The target was RNA 2',3'-cyclic phosphodiesterase from Balneolales, possibly a single domain of it: MMRLFTAIAIPDDVREKLASIQPEHPDIRQTPESQIHLTLRFIGETDKTLTRRVLHALTHVAFRPFEITLSGTGCFPNPSSPYVLWAGVRYHPVMGDLYDTMQEELFRTGIPYQNRAFHPHITLGRVRQSEKKRPDEKPPLAPVLEDFLQGEASRFEVTFDVNCFRLYQSRLHSGGAIHHCLREYKAD
The starting design was a nanobody, with both chains numbered sequentially: QVQLVESGGGLVQPGGSLRLSCAASGSDISDAMMGWYRQAPGKQRELVAHILVKGKAIYADSVKGRFTISRDNAKNTVYLQMNSLKPEDTAVYYCNERREYYDYYDDDGYTYKNSWGQGTQVTVSS

A model of the two together, with the target as the first chain:
Amino acid sequence: MMRLFTAIAIPDDVREKLASIQPEHPDIRQTPESQIHLTLRFIGETDKTLTRRVLHALTHVAFRPFEITLSGTGCFPNPSSPYVLWAGVRYHPVMGDLYDTMQEELFRTGIPYQNRAFHPHITLGRVRQSEKKRPDEKPPLAPVLEDFLQGEASRFEVTFDVNCFRLYQSRLHSGGAIHHCLREYKAD
Amino acid sequence: QVQLVESGGGLVQPGGSLRLSCAASGSDISDAMMGWYRQAPGKQRELVAHILVKGKAIYADSVKGRFTISRDNAKNTVYLQMNSLKPEDTAVYYCNERREYYDYYDDDGYTYKNSWGQGTQVTVSS
């Protein structure tokens, strides 16, 4: 079984800028710079046969090159209970069409449509929920989160060209998930 | 614990119609994606139709125009109206409930939970 997702790779210079706004705290696991990406569609667990059908079906996903703007910061599920800290992605109609076409092609392989609305974002960090001990031995988390959501990082904005998307395998590792690129699909 | 009970299967002549029902208990289908799958002897289970929470219905190419999926949230029941049936539609039909959970601990996206019914036989034969 392979755990699959599609994503837009982030250029190295943009990844450096994103890394510069990552919040720092013992209770925040930062996304490694090399793993920063923009997920298009989570596919999930696939066997060998379905994996091969997905690899082929994605060749039918056509799109034109477009410019994407990353803008602002946020969190999931909400600021009162933040688990995922992210950089925002400004809507672009070509990206919406890419996602929709990708859903149609994946459906032809037997993969159901994703029920949730497409909400593009770039994960920069995750808040650890397991506290082993004494909060008084750590700096407080709340000011770091407030600064990320409302401070200078929240005014972050950068633009880059999208010329391809990639299919990744996600594999568990002792230090977190590791992503392996299985194939790259170029824009027209 | 989620239980899905299919009914409405049977023997029908080519060109005929059947309506499958799937009654759910232990779960509120109004916030889940519901679907129908089928499995013919010696073949893999295949997706027939699903209906999103917001009501969009999606169909396999082989059944488009002939089958209609619908839901009645008040009865906690999902339906598959099957018209213009063909021998190729002969299979065991399974109801599916699929729930998506964002994986706040995994960089890759979502965790899925699938619940399945026991199936109802549909046979299209003269």
Every structure and every verdict on binding below was computed; nothing was measured in an assay.

The first step tried the substitution Y104T in CDR3, the nanobody's third binding loop. The sequence containing Y104T was predicted to bind the target with about unchanged tightness. In the starting design, Tyr104 lay against the target's Phe76, Pro77, Tyr83 and Val84, and its backbone hydrogen-bonded to Arg126. Thr104 kept no steady contact with the target. Elsewhere, the binder's Leu47 gained contact with target Gly110 and Pro112, and Gln44 gained a hydrogen bond to Arg53, while Met33, Glu100 and Tyr102 each lost a contact. These gains may have offset the loss of the aromatic ring. The starting sequence stayed as the working design.

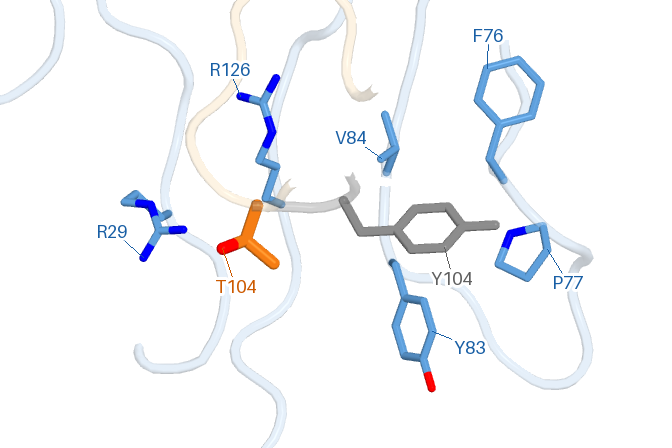
Close-up of Y104T, with the old side chain in gray, the new one in orange, and target residues Arg29, Phe76, Pro77, Tyr83, Val84 and Arg126 in blue. Only one of the repeated predictions is pictured each time, with dashes for its possible hydrogen bonds; the discussion ignores those that don't recur across predictions.

The next substitution was D108W, also in CDR3. Of the two, the working design and the D108W variant, the better predicted binder was neither. Asp108 had formed a salt bridge with the target's Arg3, hydrogen bonds to Ser170 and His179, and contacts with Phe5 and Phe42. Trp108 kept only Arg3, now by lying against it. The neighboring Asp106 also lost its salt bridge with Arg3, while Tyr105 gained a hydrogen bond to Tyr83 and Asp107 a contact with Gly176. On contacts alone a loss would have seemed likelier, so the level result was not fully explained. The working design was unchanged.

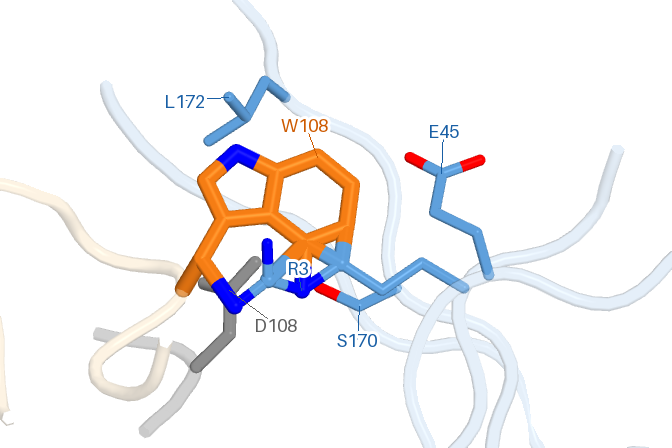
Close-up of D108W, with the old binder laid onto the new pose and target residues Arg3, Glu45, Ser170 and Leu172 drawn.

Then came Y110H, near the end of CDR3. Record for Y110H. Predicted outcome: large loss of affinity. Tyr110 had rested against the target's Phe42 and Arg116. With histidine there, the model gave no placement it could trust, so no replacement contacts could be read. Histidine is also aromatic, but it is smaller and more polar than tyrosine, and it probably covered Phe42 less well. The substitution was dropped.

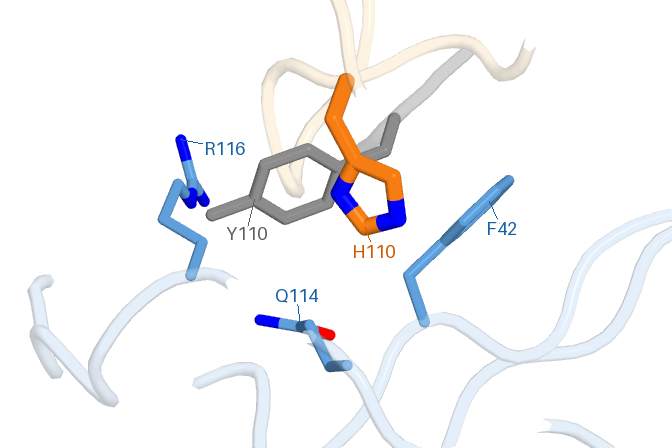
Close-up of Y110H, with target residues Phe42, Gln114 and Arg116 drawn.

The following step moved to CDR2 with H50D. The sequence containing H50D was predicted to bind the target far more loosely. His50 had sat against Phe107 and Pro112 of the target, a largely nonpolar patch. The aspartate variant gave no reliable pose. A small, negatively charged side chain has little to offer a phenylalanine and a proline, which is the likely reason for the loss. His50 was kept.

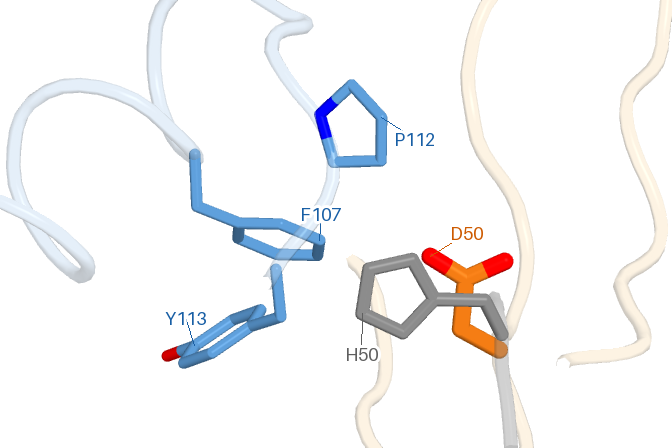
Close-up of H50D, with target residues Phe107, Pro112 and Tyr113 drawn.

R98A came next, at the start of CDR3. Of the two, the working design and the R98A variant, the better predicted binder was the working design, by a wide margin. Arg98 had lain along the target's Pro112. Alanine left no dependable pose to inspect. Its side chain is a single methyl group, probably too short to replace what the long arginine covered. Arg98 stayed in place.

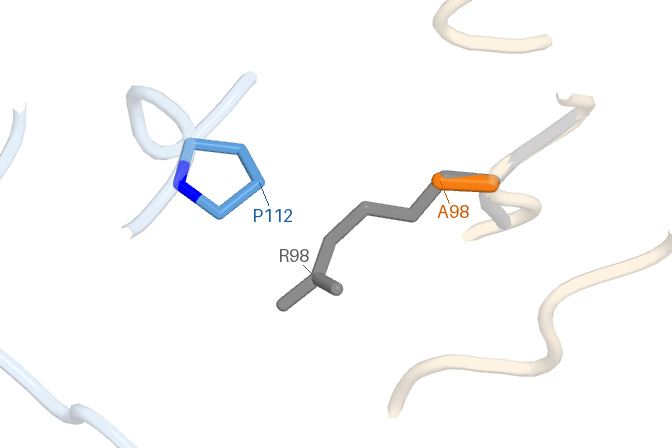
Close-up of R98A, with the variant laid onto the earlier design's pose and target residue Pro112 drawn.

The substitution D103R reversed a charge in the middle of CDR3. Record for D103R. Predicted outcome: gain of affinity. Asp103 had made only slight contact with the target's Arg126. Arg103 hydrogen-bonded to Arg126 through its backbone, but its side chain came close to Arg3, a pairing of like charges. The acidic residues nearby changed partners: Asp107 gave up its salt bridge with Arg29 for one with Arg3, and Asp106 lost both its salt bridge with Arg3 and its backbone bond to Arg126. Tyr105 gained a backbone hydrogen bond to Arg29. The new side chain's own contacts did not explain the gain, which may have come from the rearranged loop. D103R was carried forward into the working design.

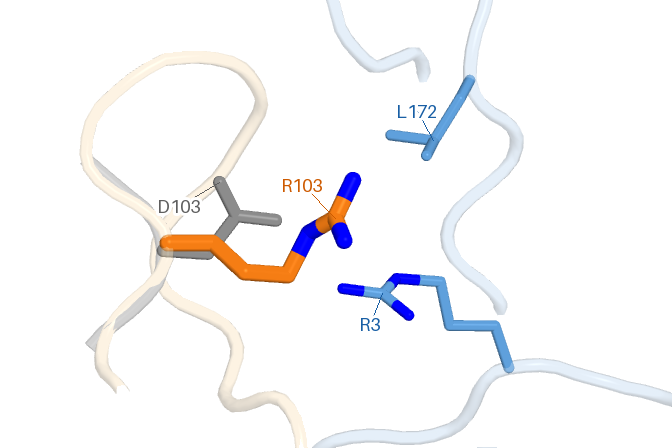
Close-up of D103R, with target residues Arg3 and Leu172 drawn.

With Arg103 in place, I58Y was tried in CDR2. The sequence containing I58Y was predicted to bind the target more tightly. Ile58 had touched the target's Phe107 and Tyr113, and Tyr58 touched the same two residues. Tyrosine brought a larger, aromatic surface to two aromatic partners, a plausible source of the gain. Other contacts shifted too: Leu47 reached Gly110, Leu52 reached Asn115 and Asp107 reached Phe42, while Glu100 and Arg103 lost backbone hydrogen bonds to Arg116 and Arg126. I58Y was carried forward alongside D103R.

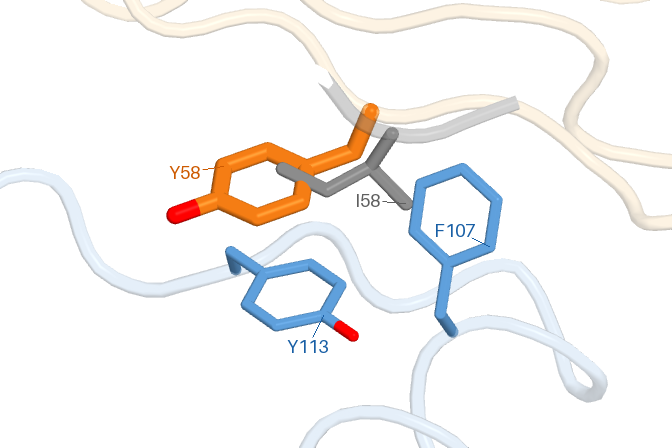
Close-up of I58Y, with target residues Phe107 and Tyr113 drawn.

The next step was Y105G in CDR3. Of the two, the working design and the Y105G variant, the better predicted binder was the working design. Tyr105 had been only loosely in touch with the target's Phe76 and Arg116, and Gly105 was only loosely in touch with Arg126. Tyr112 gained contact with Phe42 as Asp107 lost it. Glycine removed the whole side chain, which may have cost even those light contacts, though the visible differences were small. Tyr105 was retained.

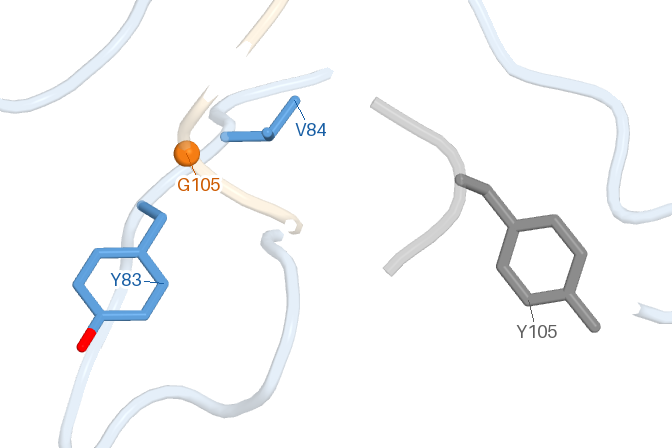
Close-up of Y105G, with the old binder laid onto the new pose and target residues Tyr83 and Val84 drawn.

R98V returned to the start of CDR3. Record for R98V. Predicted outcome: large loss of affinity. Arg98 still lay against the target's Pro112, and with valine the model again found no trustworthy placement. Valine is nonpolar and bulkier than alanine, yet it fared no better in kind, so greasiness alone did not appear to be enough. What both lacked was arginine's length and charge. The working design kept Arg98.

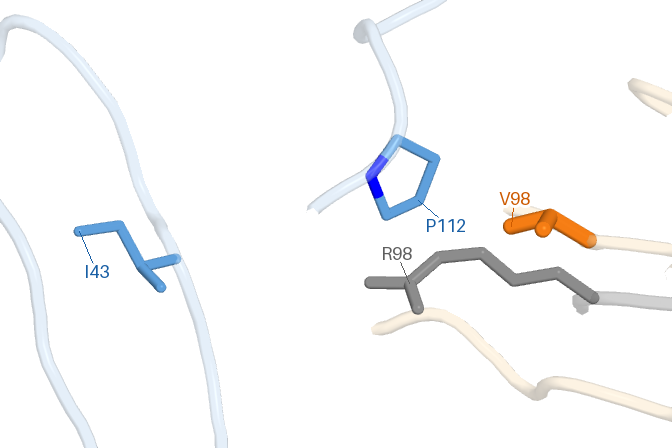
Close-up of R98V, with target residues Ile43 and Pro112 drawn.

G109W placed the largest natural side chain where CDR3 had none. The sequence containing G109W was predicted to bind the target with about unchanged tightness. Gly109 had only grazed the target's Arg3, whereas Trp109 lay against both Arg3 and Leu172. Tyr104 gained Val84, and Asp107 gained a salt bridge with Arg29 and contact with Gly176, but lost Phe42. The extra contact did not register as a gain, and the contacts did not show why. Gly109 stayed.

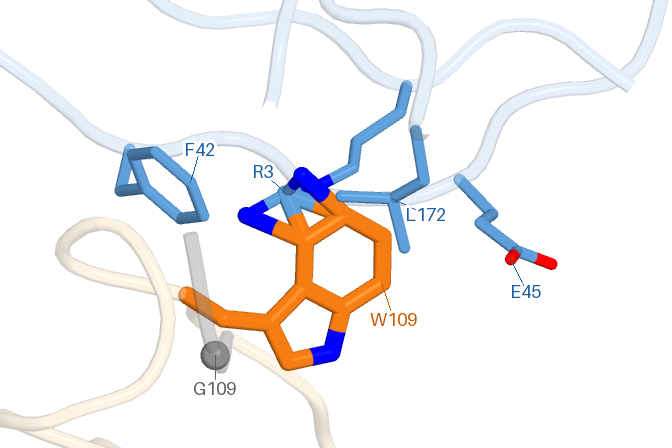
Close-up of G109W, with target residues Arg3, Phe42, Glu45 and Leu172 drawn.

L52Y followed in CDR2. Of the two, the working design and the L52Y variant, the better predicted binder was the working design, by a wide margin. Leu52 had rested against the target's Asn115. Tyrosine at this position yielded no confident placement. The likeliest reason is size: the larger ring may not have fitted where leucine did. Leu52 was kept.

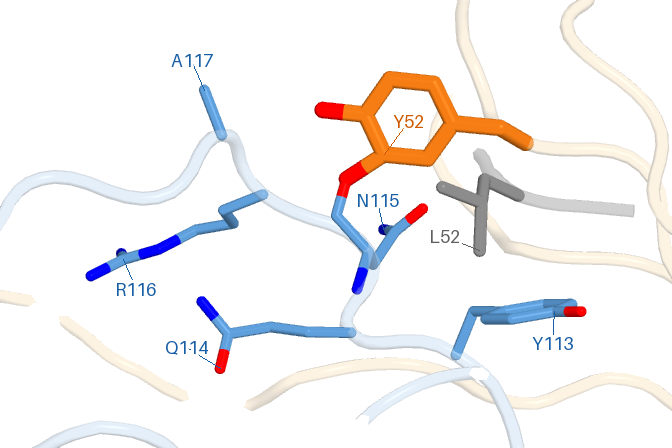
Close-up of L52Y, with target residues Tyr113, Gln114, Asn115, Arg116 and Ala117 drawn.

Y104M revisited the position of the first step, now in a working design that held Arg103 and Tyr58. Record for Y104M. Predicted outcome: loss of affinity. Tyr104 had lain against the target's Phe76, Pro77 and Tyr83; Met104 kept Tyr83, added Val84 and gave up the other two. Glu100 gained a salt bridge with Arg116 and Asp106 a backbone bond to Arg126, while Asp107 lost Phe42. Threonine had lost more contact here yet held level in the earlier background, so the contacts did not settle why methionine did worse. Tyr104 stayed.

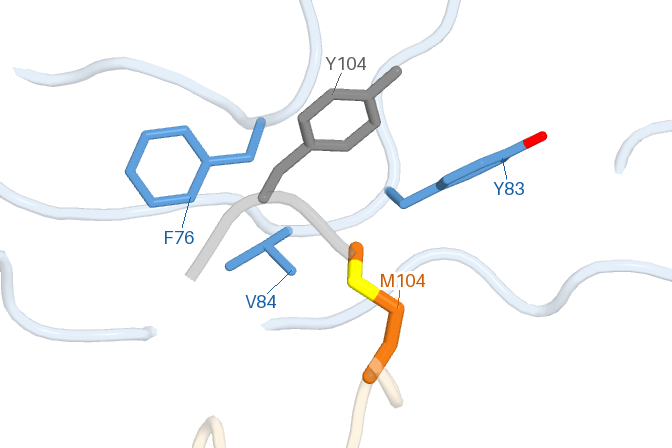
Close-up of Y104M, with the old binder laid onto the new pose and target residues Phe76, Tyr83 and Val84 drawn.

R98S was the next substitution. The sequence containing R98S was predicted to bind the target far more loosely. Serine made no steady contact with the target, so the contact between Arg98 and Pro112 was simply lost. Serine is polar but short and uncharged. Like alanine and valine, it probably could not do the work of the long arginine. Arg98 remained.

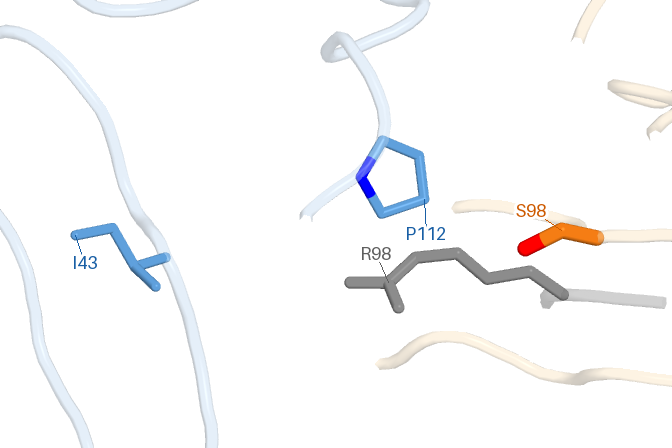
Close-up of R98S, with target residues Ile43 and Pro112 drawn.

D108E lengthened an acidic side chain in CDR3 without changing its charge. Of the two, the working design and the D108E variant, the better predicted binder was the variant. In the working design of that stage, Asp108 formed a salt bridge with the target's Arg126 and a backbone hydrogen bond to Arg3. Glu108 kept both, added a salt bridge with Arg29, and lay against Arg126, Leu172 and Ala177. The longer side chain probably allowed the same charge to serve two arginines. D108E was carried forward with D103R and I58Y.

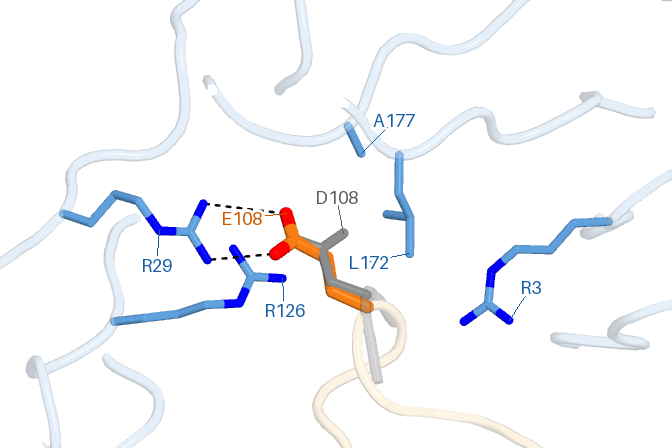
Close-up of D108E, with target residues Arg3, Arg29, Arg126, Leu172 and Ala177 drawn.

Y105G was then tested in this new background. Record for Y105G. Predicted outcome: large loss of affinity. Tyr105 was now far more engaged than before: it lay against the target's Phe76, Arg116, His119 and His121, and its side chain hydrogen-bonded to His119 and to the backbone of Ala117. Gly105 kept only a backbone bond to Arg126. The whole pose shifted; Glu100 gained bonds to Arg116, while Tyr102, Arg103 and Asp106 lost contacts. Removing a side chain with so many partners probably accounted for much of the drop. Tyr105 was retained.

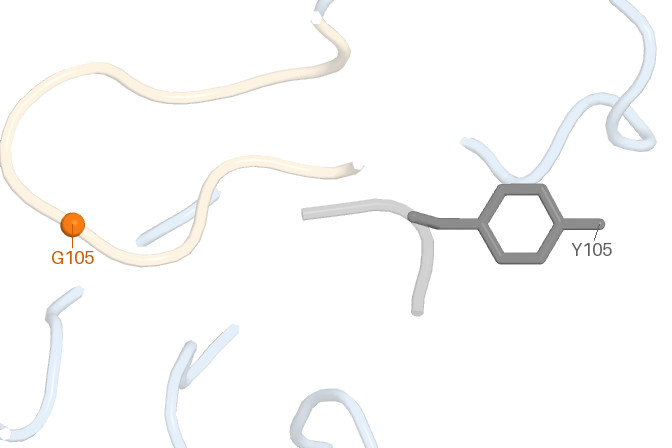
Close-up of Y105G, with the old binder laid onto the new pose and no target residue close enough to be drawn.

D28T changed a residue in CDR1. The sequence containing D28T was predicted to bind the target with about unchanged tightness. Neither Asp28 nor Thr28 made steady contact with the target, which fits a level result. Asp28 stayed.

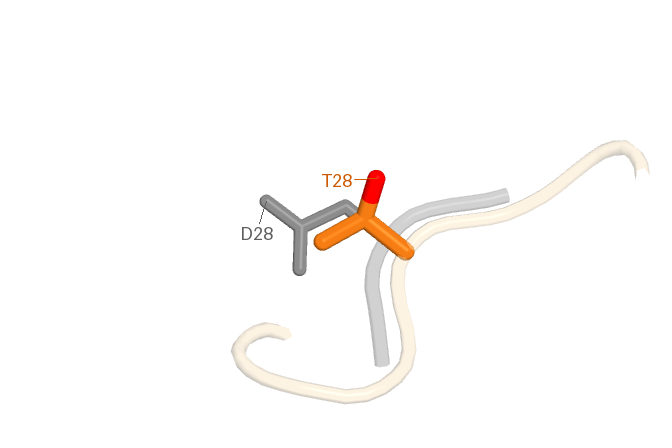
Close-up of D28T, with no target residue close enough to be drawn.

Y58L replaced the tyrosine brought in by I58Y. Of the two, the working design and the Y58L variant, the better predicted binder was the working design, by a wide margin. Leu58 still touched the target's Phe107 and Tyr113, but Leu52 lost Asn115, Tyr105 lost His121 and Glu108 lost Leu172. Leucine is nonpolar but lacks an aromatic ring, and the ring was probably what suited these two aromatic partners. Tyr58 was kept.

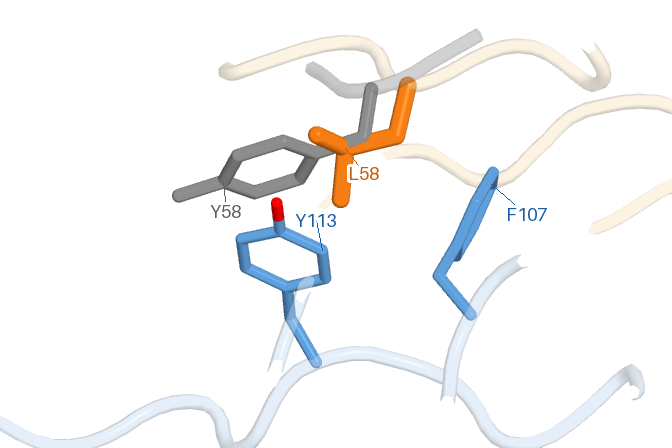
Close-up of Y58L, with target residues Phe107 and Tyr113 drawn.

D107E lengthened another CDR3 acid. Record for D107E. Predicted outcome: about no change in affinity. Asp107 had hydrogen-bonded to the target's Thr39, touched Phe42 and made a backbone bond to Arg3. Glu107 kept Thr39 and Phe42 but lost the backbone bond. Asp106 gained Val84, while Tyr105 lost its bond to the backbone of Ala117 and its contacts with His119 and His121. Here the extra length brought no new charged partner, which may be why it did not help. Asp107 stayed.

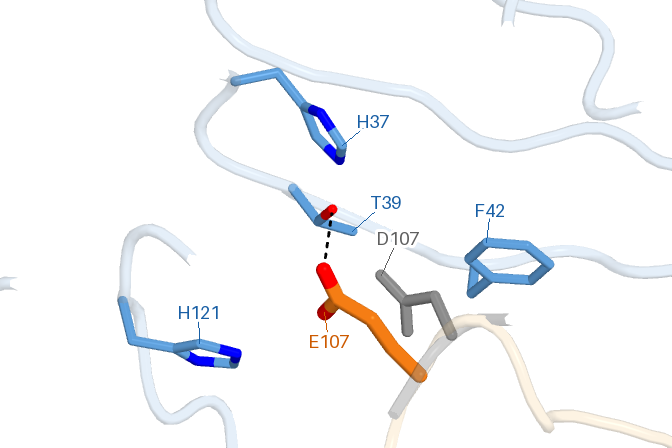
Close-up of D107E, with target residues His37, Thr39, Phe42 and His121 drawn.

The best design overall was therefore the starting sequence with D103R, I58Y and D108E, predicted to bind far better than the start: QVQLVESGGGLVQPGGSLRLSCAASGSDISDAMMGWYRQAPGKQRELVAHILVKGKAYYADSVKGRFTISRDNAKNTVYLQMNSLKPEDTAVYYCNERREYYRYYDDEGYTYKNSWGQGTQVTVSS

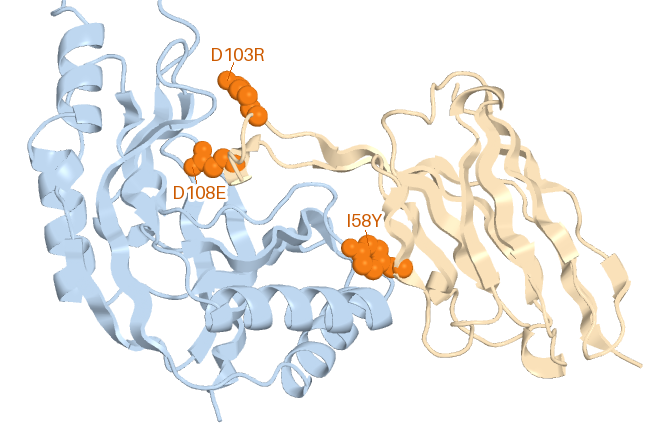
The whole final complex, with the target in pale blue, the binder in pale orange, and the side chains that differ from the start as orange spheres.

The predictions favored a binder that met this target in two ways. Against the patch around Phe107, Pro112, Tyr113 and Asn115, they favored a tyrosine at position 58, where isoleucine was weaker and leucine much weaker; histidine rather than aspartate at 50; and leucine rather than the bulkier tyrosine at 52. Position 98 called for arginine beside Pro112, since alanine, valine and serine all brought large predicted losses.

Against the target's arginines, Arg3, Arg29 and Arg126, the predictions favored acidic CDR3 side chains with enough reach. Glutamate at 108 improved on aspartate, but the same lengthening at 107 did nothing, so reach paid only where it found a partner. Tryptophan at 108 was level in the starting background and was never tried against glutamate. Arginine at 103 was favored despite its like-charged neighbor, for reasons the contacts left open.

Tyrosines carried much of the rest. Tyr110, beside Phe42, did not tolerate histidine. Tyr105 did not tolerate glycine, least of all once it was fully engaged with His119 and Ala117. Position 104 was less clear: threonine was level early on, and methionine was worse later. Positions 28 and 109 offered little in the single substitution tried at each. The predictions advised against shortening Arg98, placing a negative charge at 50, crowding 52, or giving up the aromatic rings at 58, 105 and 110.